Side-chain substitutions in a nanobody directed at an Arm DNA-binding domain

The surface that the nanobody covered on its target, an Arm DNA-binding domain-containing protein from Gammaproteobacteria, consisted of one face of a helix and a neighbouring pair of aromatic residues. All structures described here were computed, and every reported effect rests on a prediction of the interface rather than a measurement.

Target sequence: MALSDTKLRGLYGKPYSGPAEITDGDGLSVRITPAGTITFQYRYRWNGKPVRLTVGRYPSTSLKDARVIVGEMRALYMKGVNPKNYFAPSDGELNRPGNP

Starting nanobody: QVQLVESGGGLVRPGGSLRLSCAASGSDVSDYSMGWYRQAPGKQRELVARISSSGVTNYADSVKGRFTISRDNAKNAVYLQMNSLKPEDTAVYYCNALDVYGTGEVYWGQGTQVTVSS

Predicted starting complex, target first:
């Protein structure tokens, strides 16, 4: 596991030139901008397609809290329930078939 | 089986406040993930706030700093304090319960109307 409170504190709000994503495990990762903004994400596959759900932003969302939230998302995923339906807005479903 | 009943909705002016309540019955929901969702006419249902069984919260960006979710496990209830209400907050608000560590079952309430109008 690559993430710790010490690592995130060292990266936050500072110029950053490393990898844009750092994984923690079990689908939790952070995305880090060159300005040092840090966003927690949960990544999984649904029907063969990759999905990313925003979990929260460091430091208002702590690493401990991000792991709790992802734990719930993953628990649903493992039961065949799509976490996107409950943990993210679902209004982006374009291209529902009507009659062509 | 869990039954969820929302209350506390109504008509309020912009800038006003409302407190929604969600009473759960049929089973203890202390270990459930709980949430509030809303649906405006012609729009899909969207997440407003969730609270884990351990009390960890998360919010839609559109409501951060204005809305607060809380739970009272002794009363088997979840609340949404809504401050600084805007016309865009007008919707039916639904309580949701997820048995994330047990069966994965999903429960919804019937909803309570919130109307924010000048």

Residues were numbered sequentially along each chain, not by an antibody scheme. At the outset, the binder's CDR loops lay along the helix: V56 met target D65, V68 and I69, S33 hydrogen-bonded to target E72, V100 met target E72 and L76, and Y101 rested against target A75. Binder Y37, L47, R50, L98, V106 and W108 gathered around the target's aromatic pair, Y86 and F87. Each candidate was made from, and compared with, the best design up to that point, called the template.

Candidate 1. With S52F, the binder was predicted to hold the target far less firmly. S52, in CDR2, had only grazed target V68 and E72, whereas the phenylalanine lay against target I69, E72 and F87. The added contact brought no benefit, possibly because a large ring crowded the space between the helix and F87.

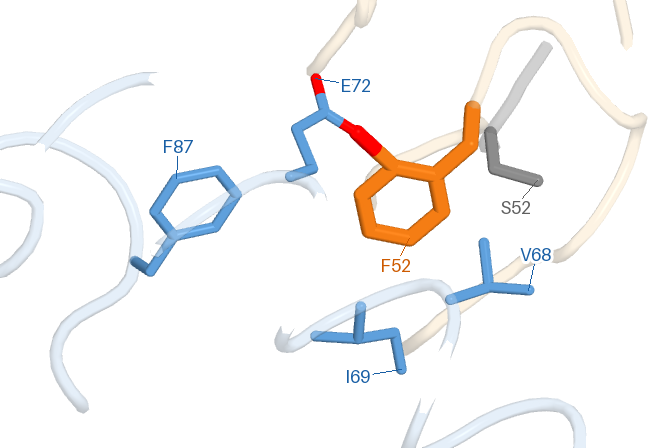
S52F beside target V68, I69, E72 and F87, with the old side chain in gray, the new one in orange and target residues in blue. The close-ups each come from a single predicted structure, whose polar contacts are dashed; the discussion ignores those that don't recur across predictions.

Candidate 2. If tested, S33Y would be expected to come out far behind the template. The CDR1 serine had donated a hydrogen bond to target E72, and with tyrosine in its place the binder could not be positioned reliably. Tyrosine also carries a hydroxyl, but on a long, rigid side chain that probably could not reproduce serine's short reach to the carboxylate.

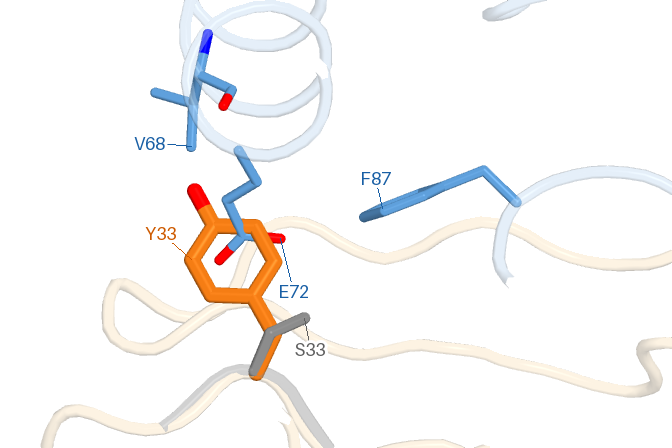
S33Y with target V68, E72 and F87, the variant laid onto the template's pose.

Candidate 3. The S52R variant was predicted to bind much less strongly than the template. The serine's light contact with target V68 and E72 gave way to an uncertain binding arrangement. Arginine might in principle have paired with E72, but this result and that for phenylalanine suggested that the position had little room for a large side chain.

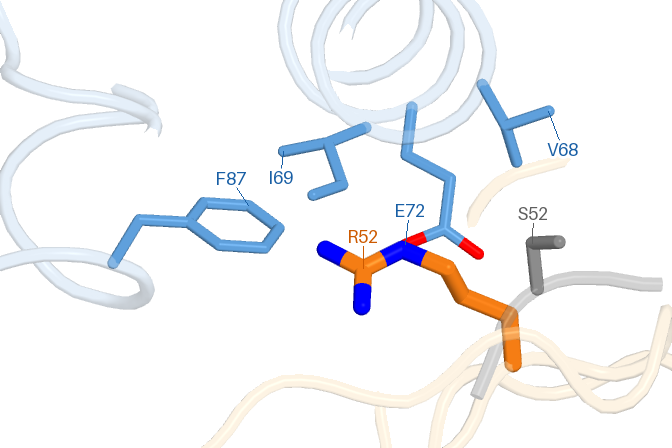
S52R with target V68, I69, E72 and F87.

Candidate 4. With S33F, the modelled hold on the target was far weaker. Phenylalanine had no hydroxyl to maintain the bond to target E72, and no dependable complex emerged. Its resemblance to the tyrosine result pointed to ring bulk, loss of the serine's bond, or both.

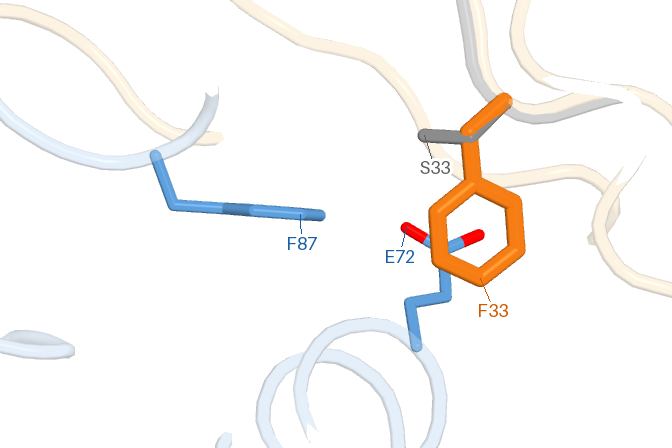
S33F with target E72 and F87, the variant superimposed on the template's pose.

Candidate 5. In a test, S52D+G104A would be expected to fall well behind the template. S52 had lain at the edge of target V68 and E72, and G104, in CDR3, at the edge of target K79 and V81; the variant's placement was uncertain. Aspartate may have been repelled by E72, or alanine may have restricted a loop that relied on glycine's flexibility, and the two effects could not be separated.

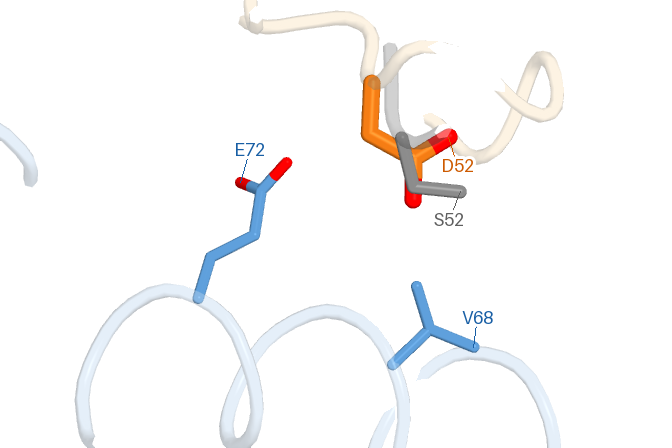
S52D with target V68 and E72.

Candidate 6. Predicted binding for V29I+T103S was about as strong as for the template. Neither valine nor isoleucine at CDR1 position 29 made lasting contact with the target, and serine at CDR3 position 103 brushed target K79 just as threonine had. The backbone of binder S53 gained a hydrogen bond to target E72, without evident benefit. These conservative, peripheral substitutions were not retained.

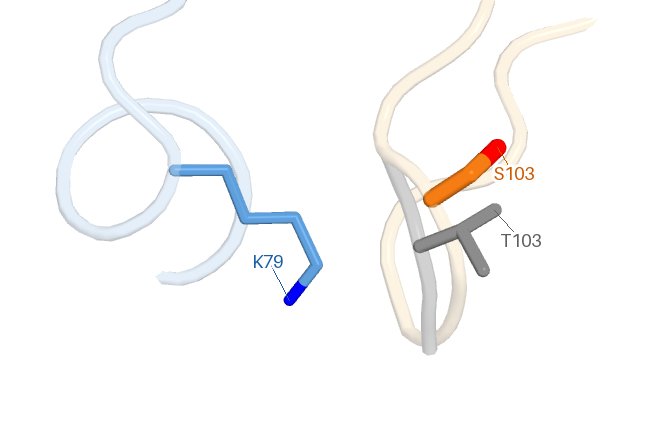
T103S beside target K79.

Candidate 7. With D28S+S54Q, the binder was predicted to hold the target more firmly, and this design became the template. Position 28 in CDR1 stayed clear of the target, while in CDR2 the longer glutamine settled against target V68, which serine had scarcely reached. Binder R45 gained a hydrogen bond to the backbone of target N95 and a contact with target P97, and the S53 backbone bonded to target E72, although binder Y37 lost its packing against target Y86. Covering V68 with glutamine's methylene groups was a plausible source of the gain, but removing a negative charge near an acidic helix may also have helped, and neither substitution was examined alone.

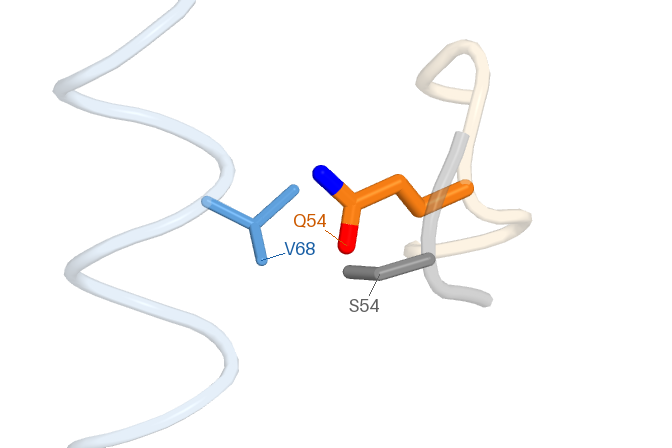
S54Q beside target V68.

Candidate 8. V56F would be expected to trail the new template by a wide margin. The CDR2 valine had fitted against target D65, V68 and I69, whereas phenylalanine reached only the first two. Binder Y37 regained target Y86, but R45 lost target P97 and Y101 lost target A75. The ring apparently suited this patch of helix less well than a compact, branched side chain.

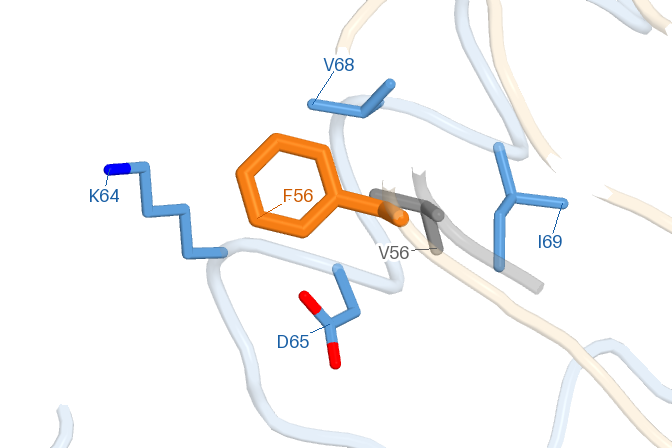
V56F with target K64, D65, V68 and I69.

Candidate 9. The R50Q+G104A variant was computed to bind far less strongly than the template. Glutamine at CDR2 position 50 kept arginine's contact with target F87 and added a hydrogen bond to the target Y86 backbone, and binder Y37 gained target P89. Alanine, like glycine, only skimmed target L76, K79 and V81. The contacts did not explain the decline, which could have arisen from the lost positive charge or from G104A, also present in candidate 5.

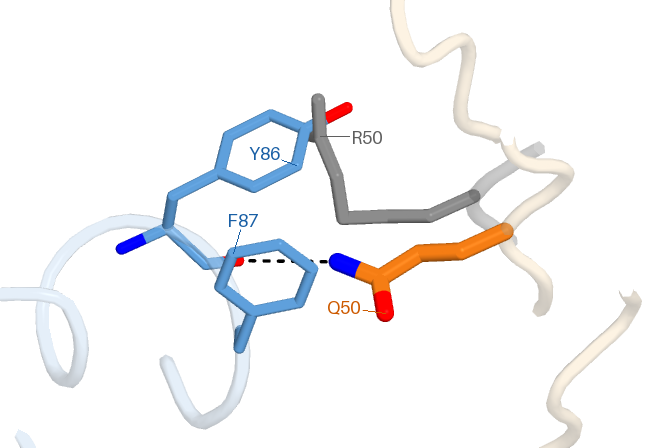
R50Q with target Y86 and F87.

Candidate 10. With V56G, the predicted grip on the target was much weaker. Glycine removed the side chain that had spanned target D65, V68 and I69, and the binder no longer had a well-defined position. Taken with V56F, this suggested a need for nonpolar bulk of about valine's size.

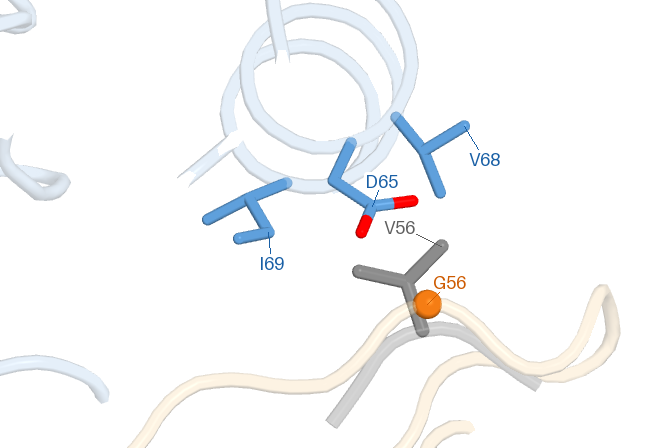
V56G with target D65, V68 and I69.

Candidate 11. If tested, V100Y+Y101H should, by prediction, finish far behind the template. In CDR3, V100 had contacted target E72 and L76, and Y101 had contacted target E72 and A75. The variant docked differently, with Y100 against target L53, T54, A88 and P89 and H101 making no consistent contact. The original pair probably helped to locate the loop on the helix, although the effect could not be assigned to either substitution.

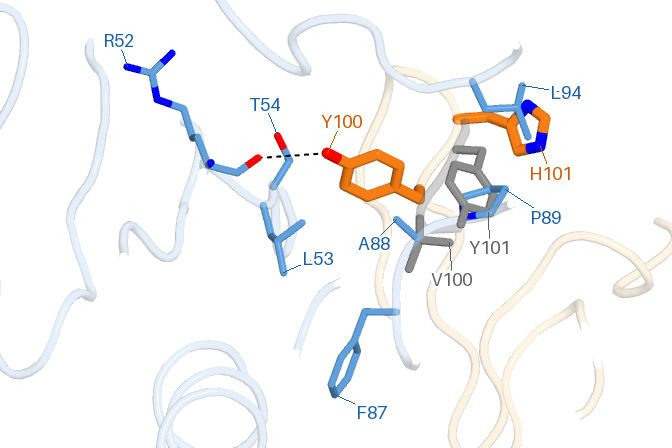
V100Y+Y101H with target residues including L53, T54, A88 and P89, the earlier binder laid onto the new pose.

Candidate 12. The V100P+V106P variant was predicted to bind much more weakly than the template. These CDR3 positions exchanged contacts with target E72 and L76, and with target Y86, for glancing ones with target R43 and M78, respectively. The binder moved, losing the bond from S33 to target E72, the bond from R45 to target N95 and the contact of R50 with target F87. Proline restricts the backbone and lacks an amide hydrogen, so two of them may have reshaped the loop.

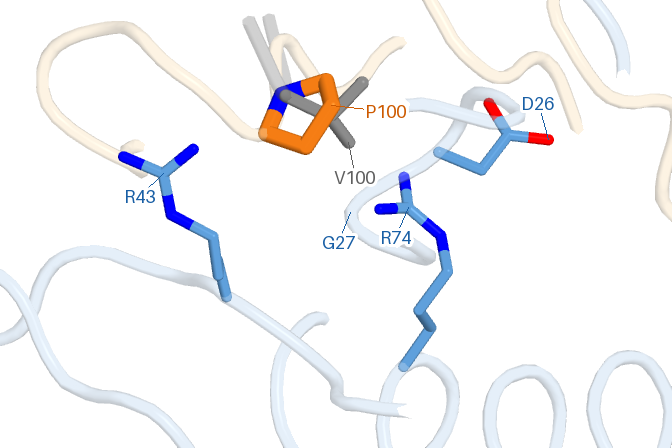
V100P with target D26, G27, R43 and R74, the earlier binder laid onto the new pose.

Candidate 13. With V100P alone, the binder was modelled as holding the target less firmly. It adopted another orientation, in which proline met target L53, T54 and F87 instead of E72 and L76. This substitution was thus enough to displace CDR3 from its place on the helix, and the steeper fall in candidate 12 suggested that V106P had added a cost of its own.

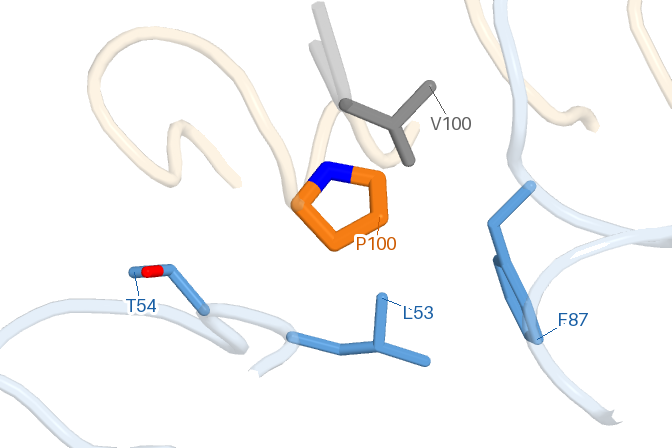
V100P with target L53, T54 and F87, the earlier binder superimposed on the new pose.

Candidate 14. Y101D would be expected to come out behind the template. Tyrosine had covered target E72 and A75, whereas aspartate lay against target A88 in a different binding arrangement. A short, negatively charged side chain was presumably a poor partner for a site formed by a glutamate and a methyl group.

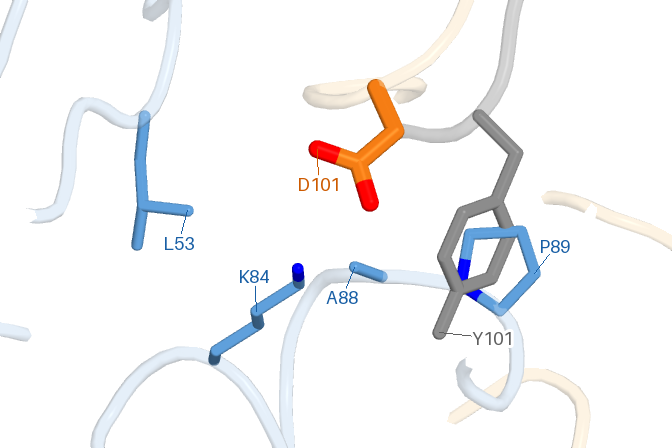
Y101D with target L53, K84, A88 and P89, the earlier binder laid onto the new pose.

Candidate 15. Predicted binding for Q54S+V100I was weaker than for the template. Restoring serine reduced the contact with target V68 to a slight one, while isoleucine kept valine's partners, target E72 and L76, and binder Y37 regained target Y86. The result was consistent with a useful role for Q54, but a cost from isoleucine's extra carbon could not be excluded.

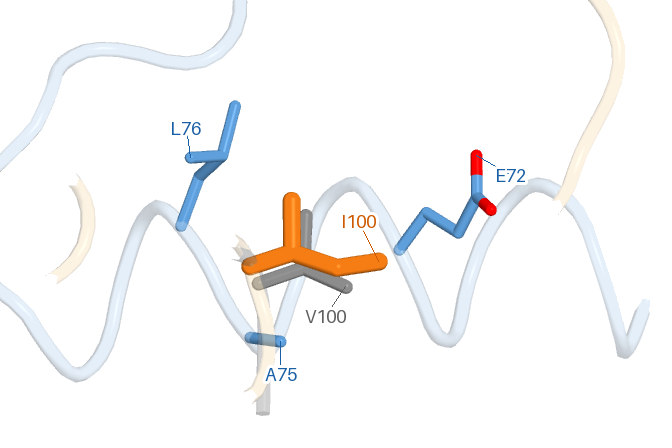
V100I with target E72, A75 and L76.

Candidate 16. With S33Y, this time on the D28S+S54Q template, the predicted hold was far weaker. The ring lay against target E72 and F87 in place of serine's hydrogen bond, and the binder was displaced. New hydrogen bonds joined binder S53 to target E72, and the backbones of binder Y101 and G104 to target K79 and Y86, respectively. However, Y37 and R45 lost their bonds to the backbones of target Y86 and N95, and V100 left target L76. The ring seemed to fit only at the expense of the surrounding interface.

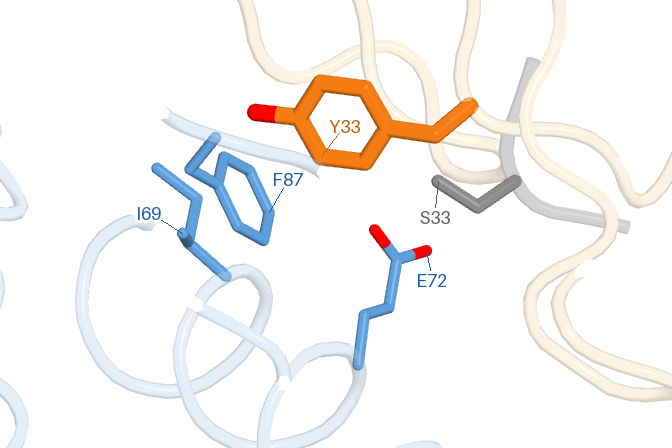
S33Y with target I69, E72 and F87.

Candidate 17. If tested, V106A would be expected to come out ahead of the template, which it therefore replaced. Alanine preserved this CDR3 position's contact with target Y86, and binder Y37 now lay against both target Y86 and P89. Binder R45 bonded to target N95 through its own backbone, replacing its earlier bond to that residue, and lost target P97; binder L98 lost target F87. The smaller side chain may have let Y86 settle more comfortably against the framework.

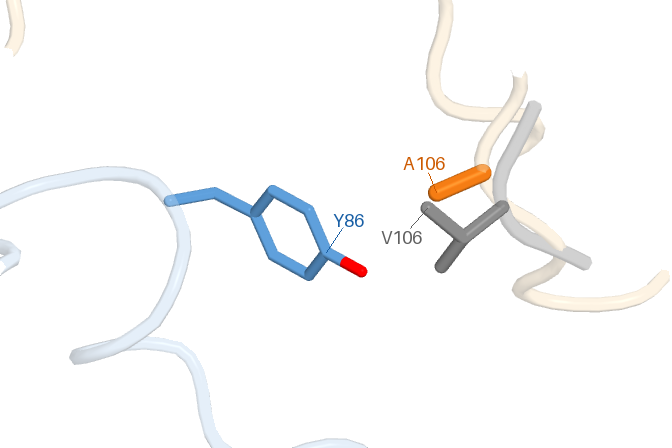
V106A beside target Y86.

Candidate 18. The S33H+G104I variant was predicted to bind far less strongly than the updated template. S33 had bonded to target E72, and G104 had lightly touched target L76, K79 and V81, but the variant could not be placed with confidence. Histidine behaved in keeping with the other rings at position 33, although isoleucine in place of a loop glycine could also have been responsible.

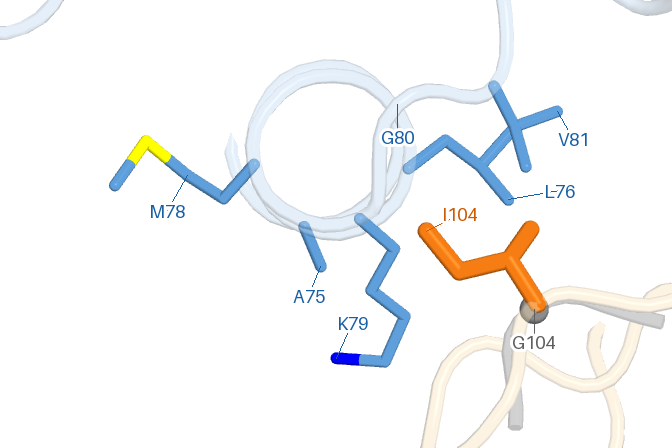
G104I with target A75, L76, M78, K79, G80 and V81, the variant laid onto the template's pose.

Candidate 19. With S52K+V56I, the computed hold on the target was much weaker. The template's S52 had bordered target V68 and E72, and its V56 had covered target D65, V68 and I69; the variant gave no reliable complex. The long lysine was the likelier cause, given the result for S52R, but V56I was never assessed separately.

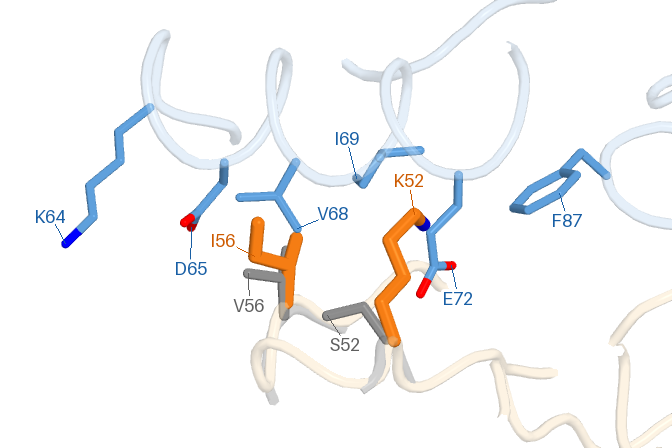
S52K+V56I with target K64, D65, V68, I69, E72 and F87.

The best design overall was candidate 17, which carried D28S+S54Q+V106A. It was predicted to bind far more strongly than the starting nanobody, and its interface was modelled with confidence.

Final nanobody: QVQLVESGGGLVRPGGSLRLSCAASGSSVSDYSMGWYRQAPGKQRELVARISSQGVTNYADSVKGRFTISRDNAKNAVYLQMNSLKPEDTAVYYCNALDVYGTGEAYWGQGTQVTVSS

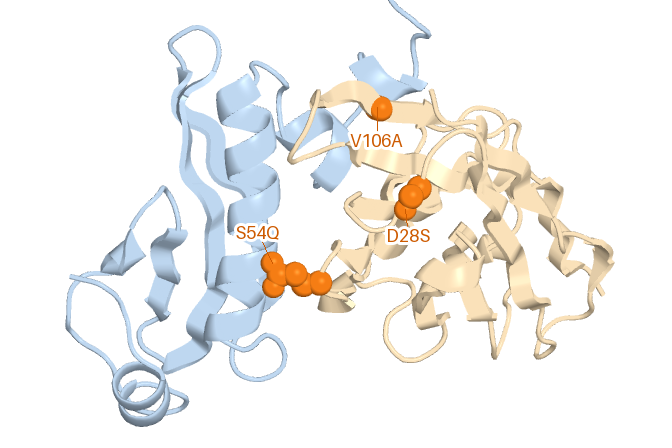
The final complex, with the target in pale blue, the binder in pale orange and the side chains that differ from the start as orange spheres.

Along the target helix, the predictions favored compact binder side chains at the centre of the interface: serine at 33 to hydrogen-bond to E72, serine at 52 beside it, valine at 56 against D65, V68 and I69, and valine at 100 against E72 and L76. Longer side chains suited the flanks, with tyrosine at 101 over A75 and, less certainly, glutamine at 54 over V68. The backbones of binder S53 and V100 added hydrogen bonds to target E72 and K79, respectively.

Around target Y86, the favored arrangement was a nonpolar enclosure of binder Y37, L98 and W108, completed by a small alanine at 106, with Y37 also bonding to the Y86 backbone. Binder L47 and R50 covered target F87, while framework Q39, Q44 and R45 engaged target N95. Of these positions, only 106 was varied in isolation.

The predictions argued against rings at binder positions 33, 52 and 56, arginine at 52, glycine at 56, proline at 100 or 106, and aspartate at 101. Other charged residues at 52 and replacements of R50 or G104 also warranted caution, although they appeared only in combinations. Overall, the target was predicted to prefer a close fit of modest side chains to extra contacts made through added bulk.